Biochemist: Which surface does this minibinder cover on its target, bacterial methylthioribulose-1-phosphate dehydratase?

The target sequence is: MSTLKEQIAETIRNYHQRGWSPATSTNYSFLDENTTIWVSRSGVDKSQFSAEDFITVDKNGRPTGKYAGVKPSAETLIHCVLYELFPETKVILHSHSVFPVLMSNMYQQEVPFEGYEVQKGFAGETTHDATVRIPVFDNTQDMIDFARTLRSNQARIRHHSFIMRKHGTYAWGTSLFEAKRHLETLEYLSEVQYRNVLLK

The 75-residue starting binder is: GPSREELRAMLKRGLAVHHEDLQAELRRLEEEEAAAEAAGGGGDPEKTRLRRLEMADVRRTIAMVQRMMREAAQV

Co-folded model of the target and the binder:
Amino acid sequence: MSTLKEQIAETIRNYHQRGWSPATSTNYSFLDENTTIWVSRSGVDKSQFSAEDFITVDKNGRPTGKYAGVKPSAETLIHCVLYELFPETKVILHSHSVFPVLMSNMYQQEVPFEGYEVQKGFAGETTHDATVRIPVFDNTQDMIDFARTLRSNQARIRHHSFIMRKHGTYAWGTSLFEAKRHLETLEYLSEVQYRNVLLK
Amino acid sequence: GPSREELRAMLKRGLAVHHEDLQAELRRLEEEEAAAEAAGGGGDPEKTRLRRLEMADVRRTIAMVQRMMREAAQV
Repeated sequence: MSTLKEQIAETIRNYHQRGWSPATSTNYSFLDENTTIWVSRSGVDKSQFSAEDFITVDKNGRPTGKYAGVKPSAETLIHCVLYELFPETKVILHSHSVFPVLMSNMYQQEVPFEGYEVQKGFAGETTHDATVRIPVFDNTQDMIDFARTLRSNQARIRHHSFIMRKHGTYAWGTSLFEAKRHLETLEYLSEVQYRNVLLK
Repeated sequence: GPSREELRAMLKRGLAVHHEDLQAELRRLEEEEAAAEAAGGGGDPEKTRLRRLEMADVRRTIAMVQRMMREAAQV
């Protein structure tokens, strides 16, 4: 029986094969039964990611226990803040792929999706007739500032995901299945919307 | 909402910006590679392997974006 840790490691390797988790970029986390945050450590080839590449951190992103001295992902604070802001969350996925980033370069504050059945892949969406709006935030290396941005803009985050402009996507859920569904829904919608813009 | 013509213009600008950002990233990685070679053969082999994986990924993404730019130019 594979553990959640092993299942997420497999997901990371699969995402690498699809070009969504290149080389050493991207980061992933989950909460265990004791609500301990496990986050991917820095500098790991995502094609070879294993369950042993997860480490524990406290709510401020500092490594804990036997992992003192192991470097977490540089974006660990984002994960910690998302668990704080959305307490039902159990799994957070961060990917780098072209289509959501391209959509974020076309819009200022959010990417709208309307009319696609696949929109129902976001928790709470029951019809294609609604407009789903995925917020876009400017990229930064200042994670304390980005954490502040997320806290100040929590109300704009309505679909368990957001896009960092020129960077990548974050998506999450109450399980690995839900987190994957949200990320993959955003990926699908972004590619379809790109292709629709080019139709004559 | 924006017209289809406006969306296409937004798409073309977004592709061009993304292409320039990717090219800059590739140049930075190439500079790191050259510096490691100048320092006596690349130093840490694992760091060199990971950098070359990143360079390969960036090159693939550049090729994809270049194809998208050609497609967009045809409409």

Structural biologist: Two binder helices cover a largely hydrophobic patch, including target V98, F99, L102, Y194 and V197. The second also reaches target loops around T24 and D45. The structures and binding effects we discuss are all computed, not measured.

Biochemist: With the starting design as the baseline, what does M68G do?

Structural biologist: M68, in binder helix 2, rests against target V98, F99 and Y194. The edit is expected to hurt. Glycine only grazes Y194, and binder L11 loses target L102. Removing the side chain probably leaves a hydrophobic space unfilled.

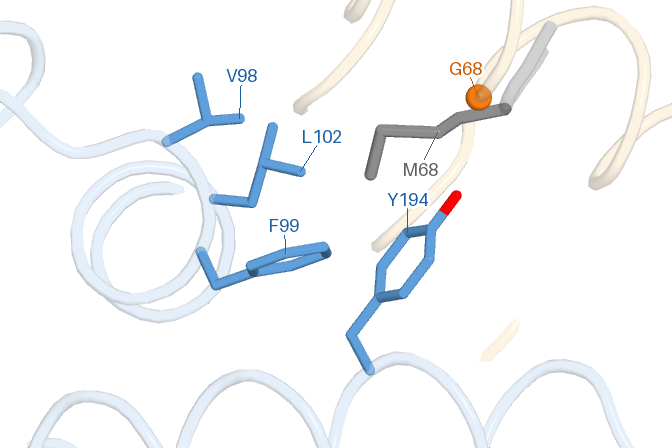
M68G beside target V98, F99, L102 and Y194, with the old side chain gray, the new residue orange and the target blue. Throughout, dashed lines are the polar contacts of just the one model drawn; the discussion ignores those that don't recur across predictions.

Biochemist: And M68Y?

Structural biologist: Replacing that same methionine with tyrosine makes binding less likely, by the model. Y68 reaches the same target residues and adds a backbone-mediated hydrogen bond with Y194. Binder H18 gains target L102, but binder L11 loses it, and binder M64 loses target F99. A rigid ring may fit less well than flexible methionine.

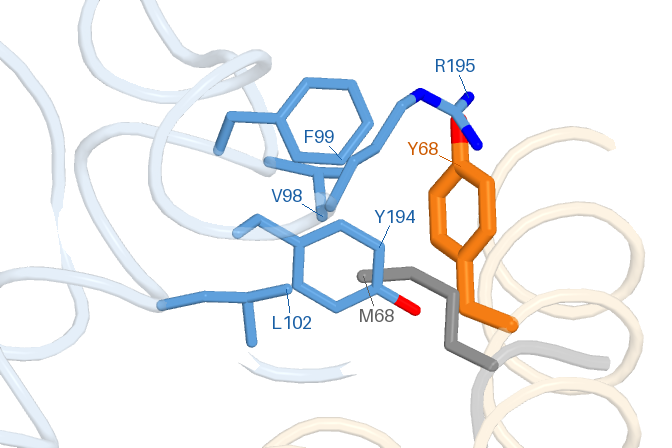
M68Y beside target V98, F99 and Y194.

Biochemist: What about D21E+M68W?

Structural biologist: D21, in binder helix 1, forms a salt bridge with target K166, while M68 occupies the hydrophobic patch. This candidate is far less likely to bind, by the model, so the baseline stays. Its placement is too uncertain to read contacts from. Tryptophan may crowd the patch, but neither edit can be blamed alone.

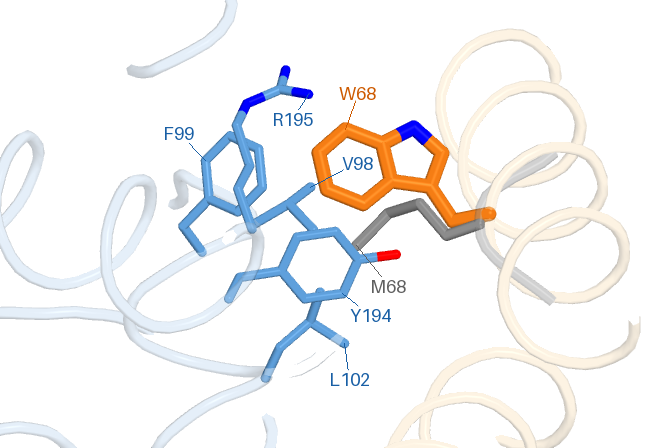
M68W beside target V98, F99 and Y194.

Biochemist: How does E71V fare?

Structural biologist: E71, in helix 2, hydrogen-bonds to target Y194. Valine is expected to help, and this candidate becomes the baseline. V71 merely brushes target L198, while binder H18 and V65 gain contacts with target V101 and V98, respectively. Removing a charge beside the hydrophobic patch may let the helices settle better.

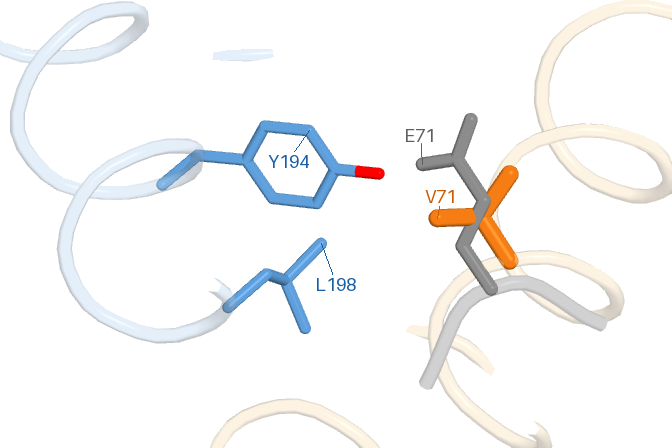
E71V beside target Y194 and L198.

Biochemist: What happens with E54D?

Structural biologist: E54, in helix 2, only skims target A23 and T24. The model makes this candidate more likely to bind, and the edit joins the baseline. D54 sits against T24 and hydrogen-bonds to its backbone and side chain. The shorter side chain seems to put the carboxylate where the loop can meet it.

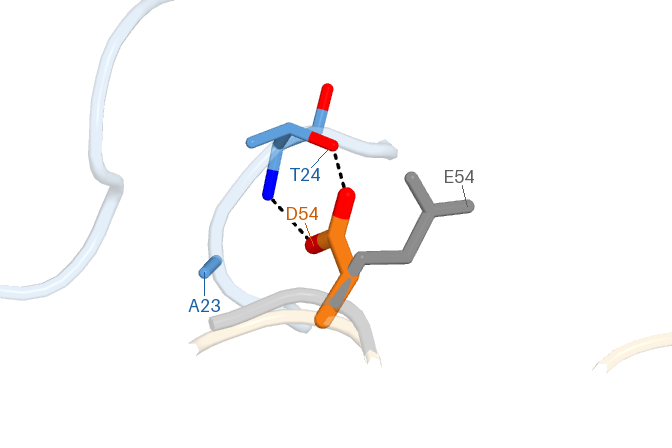
E54D beside target A23 and T24.

Biochemist: And D54V?

Structural biologist: That replaces the aspartate bonded to target T24, and is expected to hurt greatly, so D54 stays. Valine hardly reaches target A23 or T24, and contacts shift along both binder helices. Its side chain cannot hydrogen-bond, suggesting that this position needs polarity as well as a short reach.

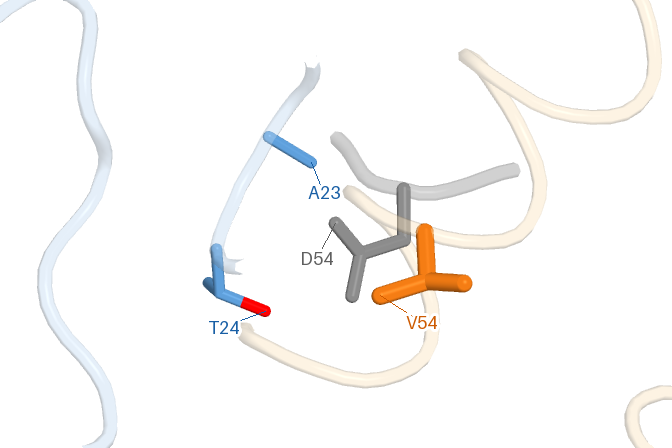
D54V beside target A23 and T24.

Biochemist: What comes of H18T+T61K?

Structural biologist: H18, in helix 1, lies against target V101; T61, in helix 2, scarcely meets target V98. Together the edits are expected to help, and both enter the baseline. T18 hydrogen-bonds to target N105. K61 lies along V98 and hydrogen-bonds to the backbones of target G19 and H96. Binder D54 gains a bond to target A23, though some other contacts disappear. Lysine's reach toward backbone carbonyls could explain the gain, but neither edit appears alone.

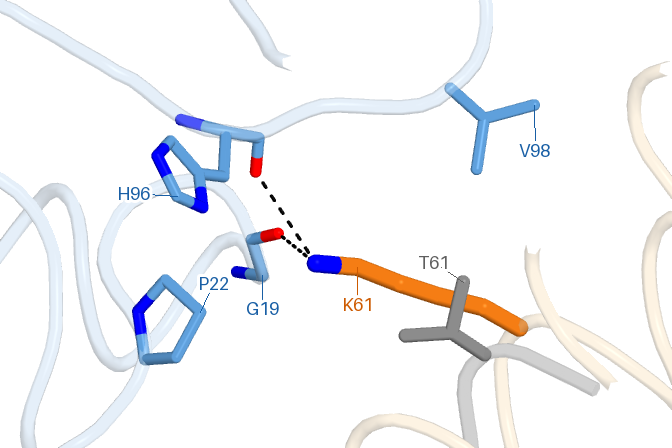
T61K beside target G19, P22, H96 and V98.

Biochemist: How about D21W?

Structural biologist: Binder D21 still pairs with target K166. Predicted binding is about the same, so the baseline stands. Tryptophan contacts target V101, K166 and H167 and hydrogen-bonds to the K166 backbone, perhaps offsetting the lost salt bridge.

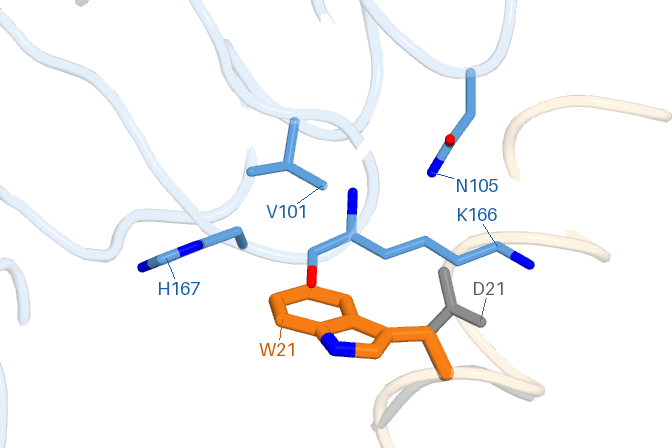
D21W beside target V101, K166 and H167.

Biochemist: What does L15I+D57I do?

Structural biologist: L15, in helix 1, touches target L102; D57, in helix 2, touches target P22. The pair is expected to make little difference and is not kept. Each isoleucine retains its predecessor's partner, with some contact changes elsewhere. Similar packing plausibly explains the result, although opposing effects could cancel.

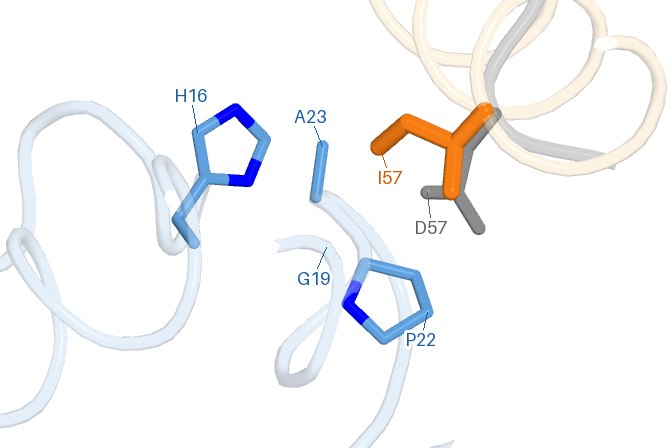
D57I beside target H16, G19, P22 and A23.

Biochemist: And M64L?

Structural biologist: M64, in helix 2, lies across target V98 and F99. By the model, binding is about as likely as before, and methionine stays. Leucine keeps V98 but loses F99, suggesting that this position need not reach both.

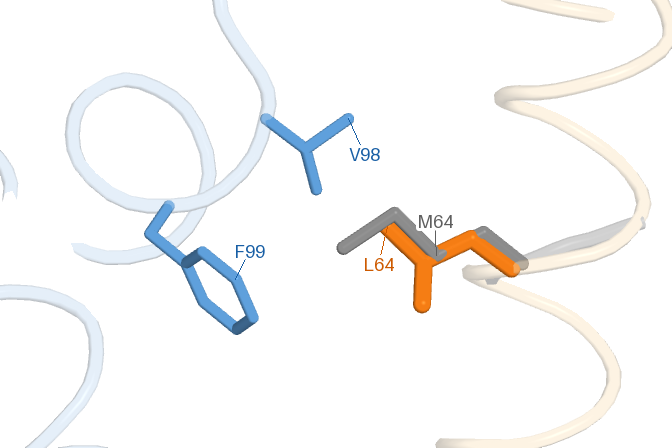
M64L beside target V98 and F99.

Biochemist: What about L50I?

Structural biologist: L50, in helix 2, leans on target T24 and D45. The edit is expected neither to help nor to hurt, leaving the baseline unchanged. Isoleucine retains both and adds target A23, so the two isomers seem to cover these loops comparably.

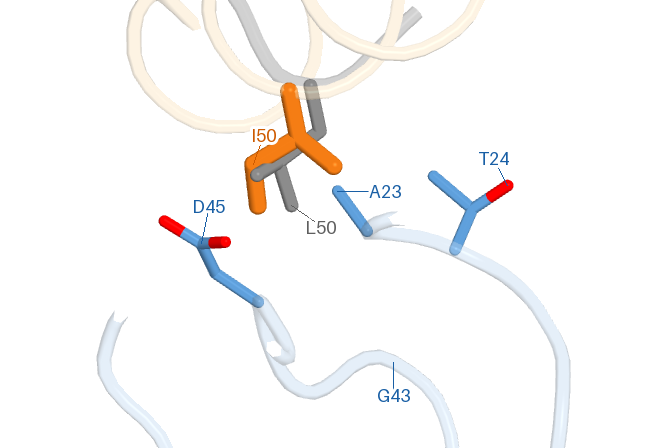
L50I beside target A23, T24 and D45.

Biochemist: How does R8Q compare?

Structural biologist: R8, in helix 1, rests on target V197 and hydrogen-bonds to the backbones of target V197 and L199. The candidate is about equally likely to bind, by the model, and is not adopted. Glutamine preserves only the V197 interactions, so the L199 bond appears dispensable.

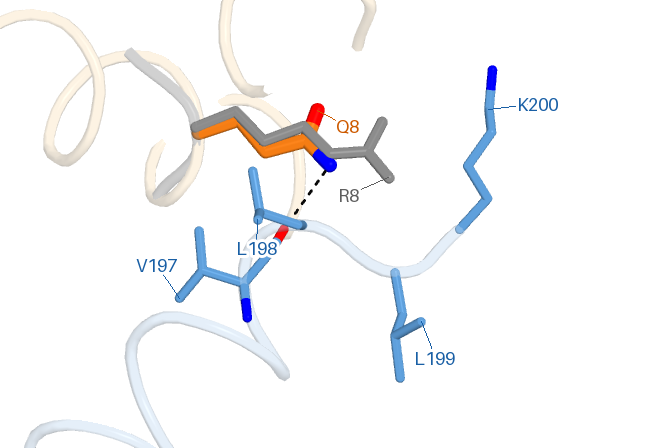
R8Q beside target V197, L198, L199 and K200.

Biochemist: What happens with R49M?

Structural biologist: R49, in helix 2, makes a salt bridge with target D45. No real change in binding is expected, and the baseline keeps arginine. Methionine finds no lasting partner on the target. The bridge may contribute little, as is common where water competes for the charges.

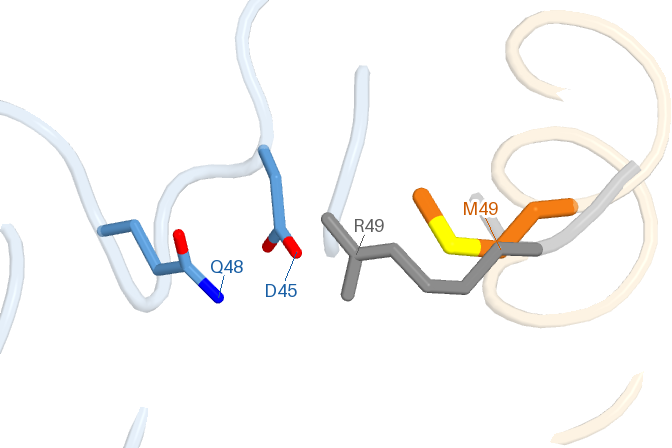
R49M beside target D45 and Q48.

Biochemist: And R8Y?

Structural biologist: This replaces the arginine bonded to the target backbone at V197 and L199. Predicted binding holds roughly level, so R8 remains. Tyrosine makes only glancing contact with V197, which suggests that neither hydrogen bond is essential.

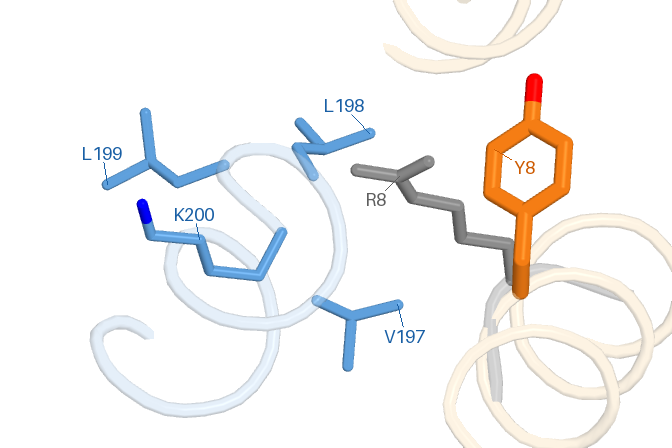
R8Y beside target V197, L198, L199 and K200.

Biochemist: What does T18L do?

Structural biologist: Binder T18 hydrogen-bonds to target N105. Leucine is expected to leave binding much the same and is not carried forward. It contacts target L102, while the backbone of binder G14 regains a bond to N105, possibly compensating. That tolerance hints, without proving it, that K61 matters more in the earlier pair.

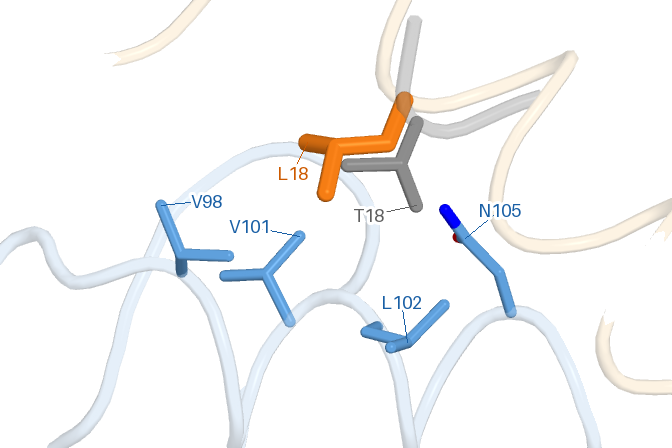
T18L beside target V98, V101, L102 and N105.

Biochemist: Which design comes out best overall?

Structural biologist: The one carrying H18T+E54D+T61K+E71V. By the model, it is far more likely to bind than the start, and its interface is confidently predicted.

Its sequence is: GPSREELRAMLKRGLAVTHEDLQAELRRLEEEEAAAEAAGGGGDPEKTRLRRLDMADVRRKIAMVQRMMRVAAQV

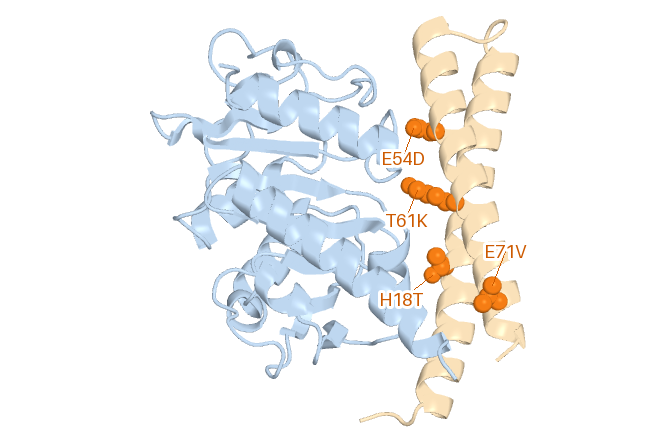
The final complex, with the target pale blue, the binder pale orange and the side chains that differ from the start as orange spheres.

Biochemist: So what does this target want from a binder?

Structural biologist: The predictions favor hydrophobic coverage of its helices and well-placed polar groups at its loops. On binder helix 2, that means flexible methionine at 68 against target F99 and Y194, valine over glutamate at 71, and a short aspartate at 54 bonding to target T24. Lysine at 61, reaching the target backbone, is favored together with threonine at 18. On helix 1, L7, M10 and L11 supply hydrophobic contacts, though no edit tests them.

Binder positions 8, 18, 21, 49, 50 and 64 tolerate the single edits examined, and extra contacts alone do not ensure better predicted binding. The predictions argue against glycine or a bulky aromatic ring at 68, and against either lengthening the aspartate at 54 or replacing it with valine.